# Nanobody design against an ATP-binding protein from Desulfobotulus

Target sequence: MKKIRVEAVLDKLETVLVFTGEEAEAAGLDPGKCIKLALVLEEAFVNICSYAYPEGSGITEIFCYTDESFFMVEIHDEGEAFNILSLPDPDTSLGIDEREIGGLGIHFIRKFTDKVTYRREENRNILSMHFGIH

Starting nanobody, numbered sequentially along the chain: QVQLVESGGGLVQPRGSLRLSCAASGFTDSIYAASWYRQAPGKEREMVSTIYLRRGIPNYSDSVKGRFTISRDNAKNTVYLHMNSLKPEDTAVYYCNAFTIDGNPWGQGTQVTVSS

Every structure and binding effect described here is a computer prediction, not a measurement.

## Trial 1: Y52L and R55Y

Making Y52L and R55Y together in CDR2 gives a better predicted binder. Like the tyrosine before it, L52 rests on the target's A38 and L39, but it trades I35 for E42. Y55 gives up arginine's salt bridge to target E42, instead lying against that residue, keeping V46 and reaching L13. Covering more of this largely nonpolar helical surface may be worth more than the charge pair, though either replacement could be responsible. Both enter the working design.

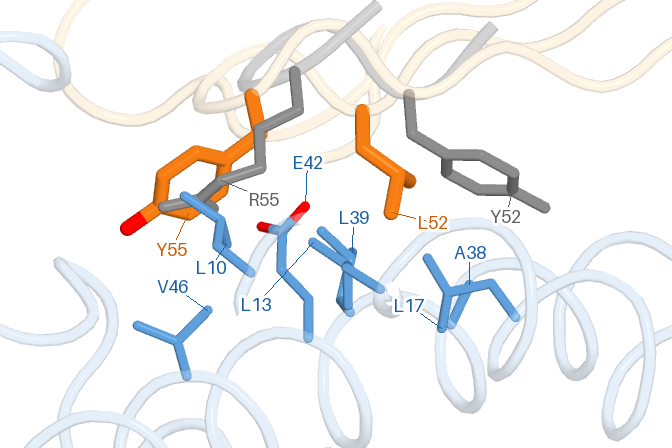
Y52L and R55Y near target L13, A38, L39, E42 and V46, with old side chains in gray, new ones in orange and target residues in blue. Throughout, dashed lines are the polar contacts of just the one model drawn; the discussion ignores those that don't recur across predictions.

## Trial 2: R54L and I101E

R54L in CDR2 with I101E in CDR3 ranks about level with the working design. R54 touches target I96 and hydrogen-bonds to the backbone of R99, whereas leucine only grazes E42 and G103. The binder's E101 keeps target F108, loses F112 and turns its contact with K111 into a salt bridge. A gain may be offsetting a loss, and neither replacement is kept.

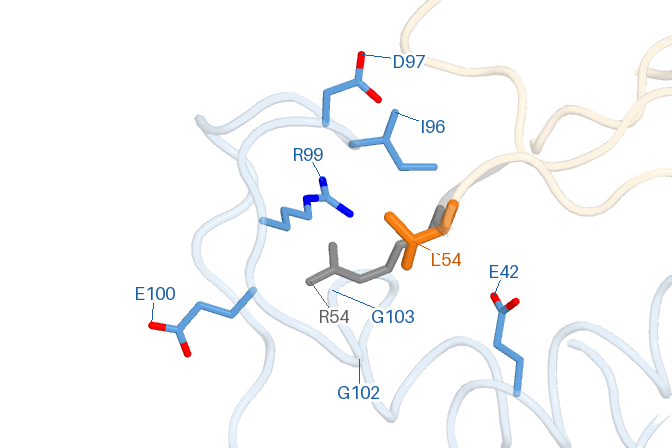
R54L beside target E42, I96, R99 and G103.

## Trial 3: I57V

I57V, in CDR2, is predicted to be harmless. Valine meets the same target residues as isoleucine, L13, E14 and L17, so the extra carbon seems dispensable. With nothing gained, I57 stays.

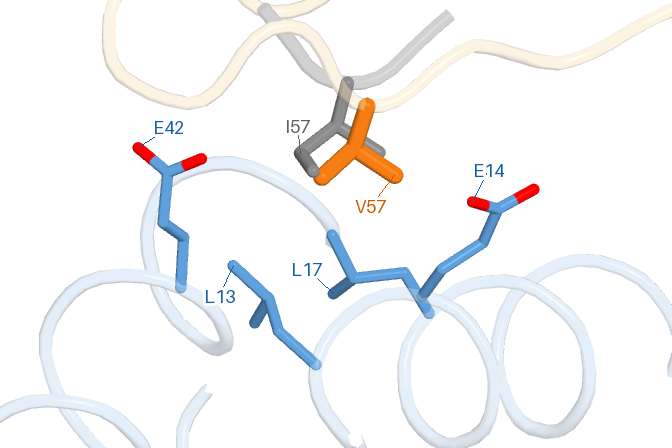
I57V next to target L13, E14 and L17.

## Trial 4: I31Y and Y32N

The CDR1 pair I31Y and Y32N leaves the ranking essentially unchanged. Position 31 only brushes target I96 with either side chain. N32 loses I96 but holds the tyrosine's other partners, L39, L104 and F108, while the binder's D29 gains a backbone hydrogen bond with target R99. A ring at 32 appears unnecessary, at least in this combination. The pair is set aside.

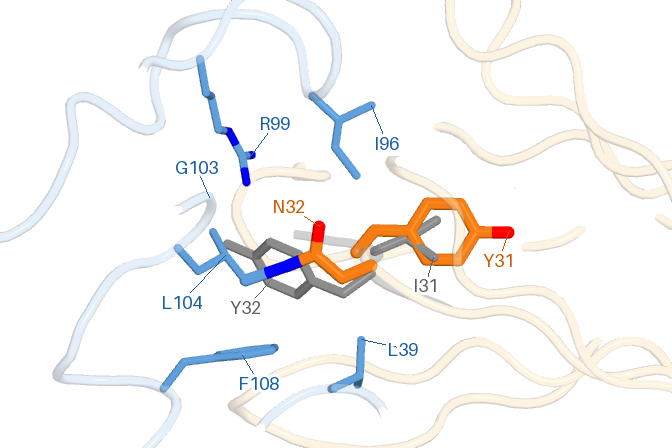
I31Y and Y32N with target L39, I96, R99, L104 and F108.

## Trial 5: Y55G

Y55G underperforms in silico. The tyrosine spans target L13, E42 and V46, while glycine makes only glancing contact with the target's E42 and I101. A new contact between the binder's R54 and target L104 does not compensate. This single replacement suggests that the ring's coverage matters, although a more flexible CDR2 could also contribute. Y55 remains.

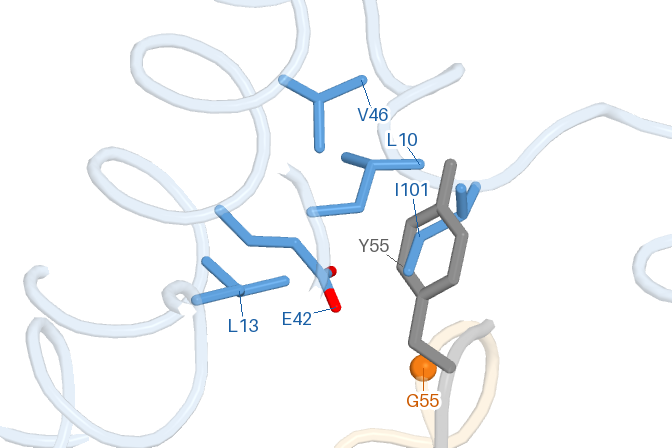
Y55G near target L13, E42, V46 and I101.

## Trial 6: R54H and Y55I

Combining R54H with Y55I ranks worse. Histidine exchanges arginine's hold on target I96 and R99 for a hydrogen bond to E42 and contact with target I101. I55 retains L13 and E42 but falls short of V46, and the binder's L52 and I57 lose E42 and L13, respectively. CDR3 gains a backbone hydrogen bond and a salt bridge with target K111, apparently too little to offset the thinner CDR2 packing. Both replacements are dropped.

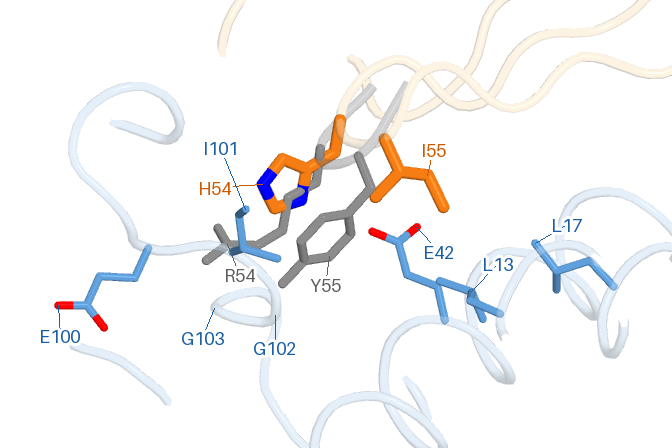
R54H and Y55I among target L13, E42 and I101.

## Trial 7: T50S and I57T

Two CDR2 replacements, T50S and I57T, are tolerated in the prediction, with no real change in rank. Serine still touches target I35, which the framework's M47 now reaches too. T57 keeps E14 and L17 but lets go of L13. Both positions seem to accept a smaller, uncharged side chain, but the working design stays as it is.

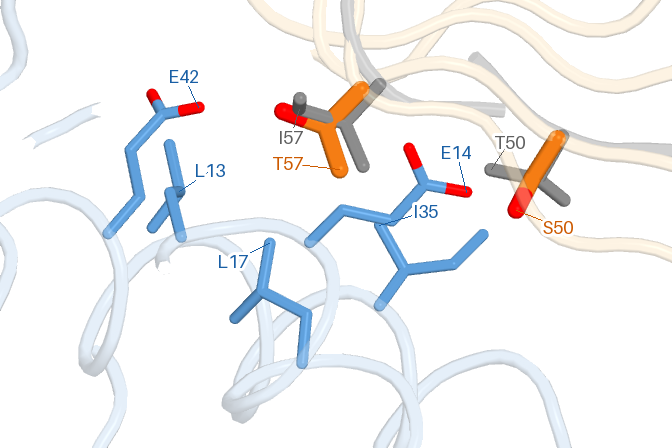
T50S and I57T with target L13, E14, L17 and I35.

## Trial 8: R54H

On its own, R54H is predicted to be harmful. The contact with target I96 and the hydrogen bond to the R99 backbone both disappear, leaving histidine just skimming E42. Arginine's reach into this target loop probably helps. Leucine lost the same contacts without a net penalty in trial 2, but there it came with I101E. R54 is retained.

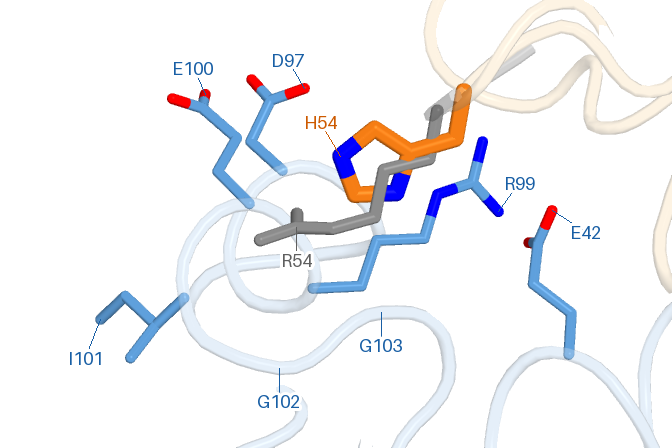
R54H near target E42 and the loop from R99 to G103.

## Trial 9: S35T, L52F and Y55V

S35T in CDR1, joined by L52F and Y55V, yields a poorer predicted binder. Binder position 35 hardly meets target I35 either way. F52 keeps A38 and L39 and swaps E42 for I35, which the binder's T50 loses. V55, like isoleucine earlier, misses V46. New binder contacts with target L104, H107 and K111 do not rescue the design. The shorter side chain at 55 is a plausible cause, though not an isolated one, and none of the three is kept.

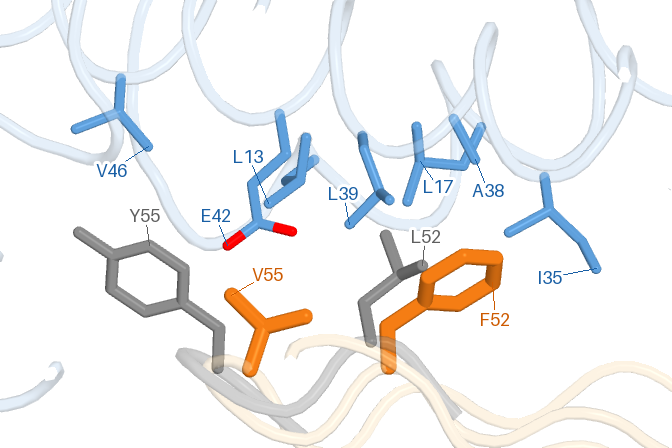
L52F and Y55V against target L13, I35, A38, L39, E42 and V46.

## Trial 10: I57K and I101D

With I57K and I101D, the design ranks far worse. Lysine forms a salt bridge with target E14 but abandons L13 and L17. The binder's D101 has only a backbone hydrogen bond with K111, where isoleucine lay against F108, K111 and F112. Stripping nonpolar contact from two sites at once likely costs more than the polar bonds return. Both isoleucines stay.

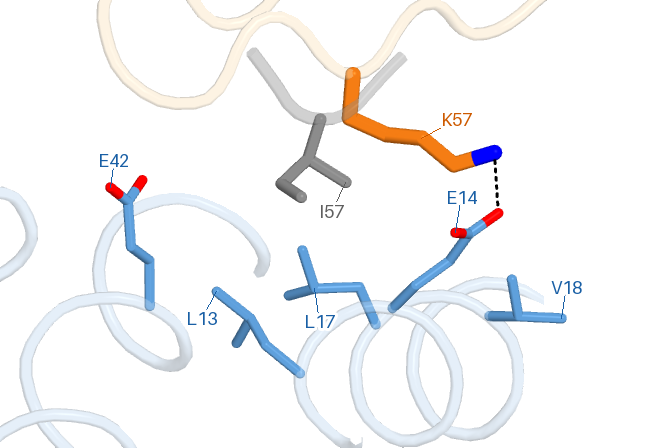
I57K beside target L13, E14 and L17.

## Trial 11: L52R

L52R is predicted to be severely damaging. Leucine nestles against target A38, L39 and E42, but the arginine variant cannot be placed on the target with confidence, so there are no new contacts to interpret. A long, charged side chain may simply not fit this mostly nonpolar spot, despite E42 nearby. L52 stays.

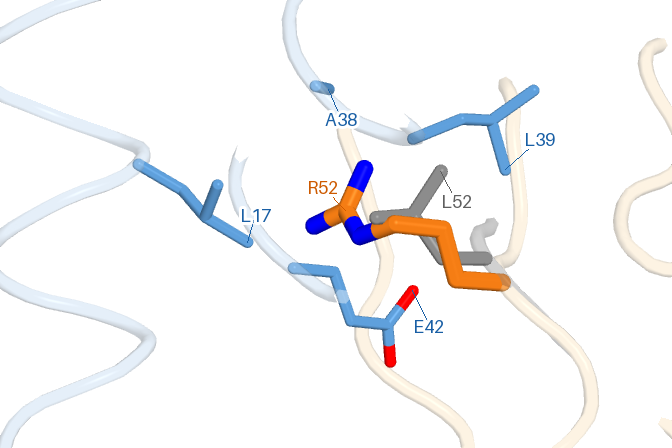
L52R with target A38, L39 and E42.

## Trial 12: Y32R

Y32R, in CDR1, outperforms the working design in silico. Arginine keeps target L39 and L104, gives up I96 and F108, and adds target I101 plus hydrogen bonds to the backbones of G102 and G103. The binder's R54 and framework N74 also gain contact with target I101, and R54 hydrogen-bonds to its backbone. Glycines leave the backbone accessible, which probably suits a long hydrogen-bond donor like arginine. R32 is carried forward.

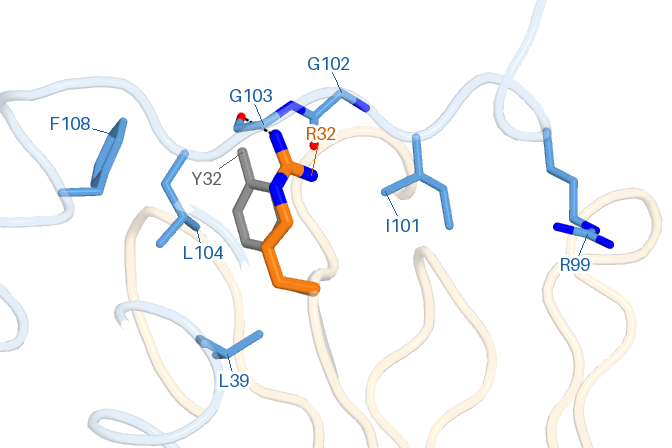
Y32R near target L39, I101, G102, G103 and L104.

## Trial 13: L52Y, Y55R and I101G

Restoring the starting residues through L52Y and Y55R, while adding I101G, makes a much poorer predicted binder. Y52 regains target I35 as the binder's T50 loses it. R55 recovers its salt bridge with E42 but loses L13, and R54 no longer rests on target I101 and G102. The binder's G101 gives up F108 and a backbone hydrogen bond with K111, though neighboring D102 pairs with that lysine. Lost packing in both loops may explain the drop, and all three replacements are discarded.

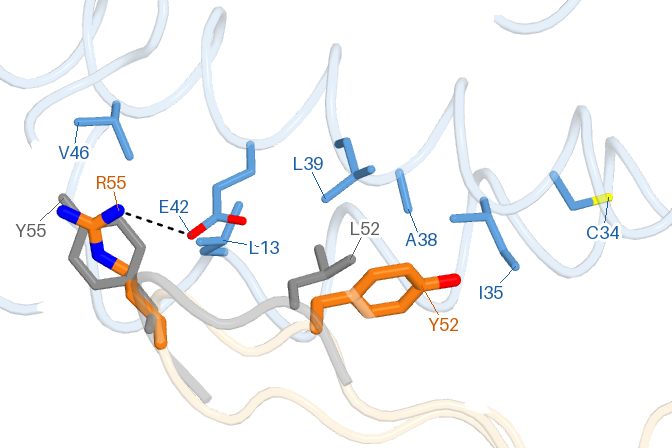
L52Y and Y55R with target L13, I35, A38, L39, E42 and V46.

## Trial 14: R54L, Y55K and I101L

The set R54L, Y55K and I101L underperforms by a wide margin in silico. In the working design, R54 now forms a salt bridge with target E43 and holds target I101 and G102, whereas leucine touches only E42. K55 trades the ring's packing for a backbone hydrogen bond with E42, and the binder's N74 loses target I101. The binder's L101 keeps F108 and adds L104 and H107, so the damage more likely lies in CDR2. Nothing is carried forward.

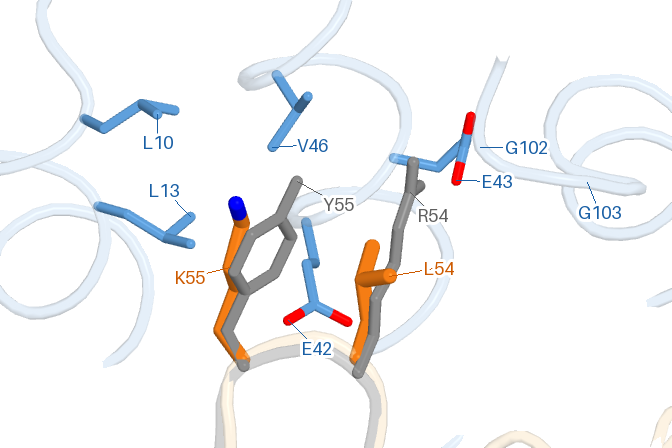
R54L and Y55K near target L13, E42, E43, V46 and G102.

## Trial 15: D29S, F99E and I101L

Together, D29S in CDR1 and F99E and I101L in CDR3 are predicted to be advantageous. S29 touches target L94, where aspartate had no stable partner. E99 keeps I35 and K36, exchanges target G32 for L39 and forms a salt bridge with K36. L101 stays on F108 but loses the backbone hydrogen bond with K111. Glutamate may work here because it adds a charge pair while its carbons still pack, though the credit cannot be divided. All three are kept.

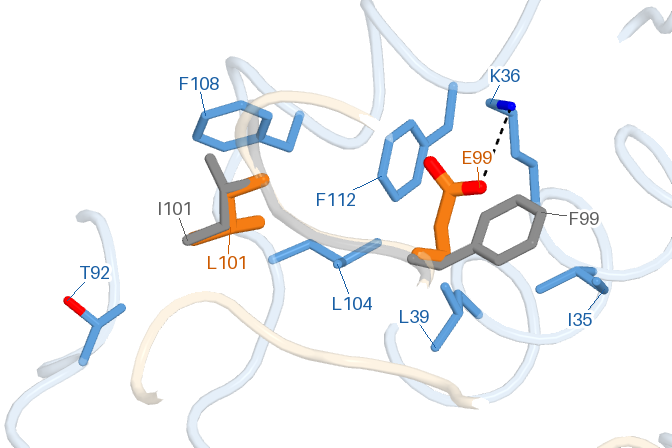
F99E and I101L with target I35, K36, L39 and F108.

## The final design and what the target wants

The best design overall carries D29S, Y32R, Y52L, R55Y, F99E and I101L. It ranks far better than the start, with a confidently predicted interface.

Final sequence: QVQLVESGGGLVQPRGSLRLSCAASGFTSSIRAASWYRQAPGKEREMVSTILLRYGIPNYSDSVKGRFTISRDNAKNTVYLHMNSLKPEDTAVYYCNAETLDGNPWGQGTQVTVSS

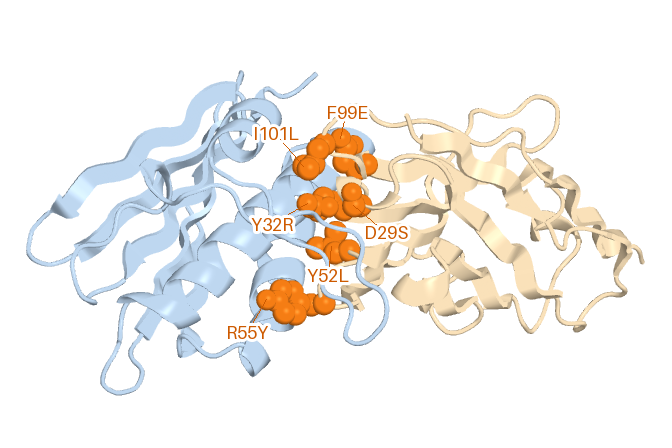
The whole final complex, with the target in pale blue, the binder in pale orange and the side chains that differ from the start as orange spheres.

On the target's helices, the predictions favor nonpolar coverage from CDR2: leucine at binder position 52 against A38, L39 and E42, and tyrosine at 55 across L10, L13, E42 and V46. Position 57, facing L13, E14 and L17, accepts isoleucine, valine or threonine.

For the target loop from I101 to L104, they favor arginines at binder positions 32 and 54, which hydrogen-bond to its backbone, with R54 also pairing with target E43. In CDR3, the preferred combination puts glutamate at 99 beside target K36 and leucine at 101 on F108, accompanied by serine at 29 in CDR1.

The predictions argue against arginine at 52, histidine at 54 and glycine at 55. Every other departure from Y55 also ranks worse, as do lysine at 57 and aspartate or glycine at 101, though these appear only alongside other replacements. In these models, a salt bridge seems most useful when the packing around it survives.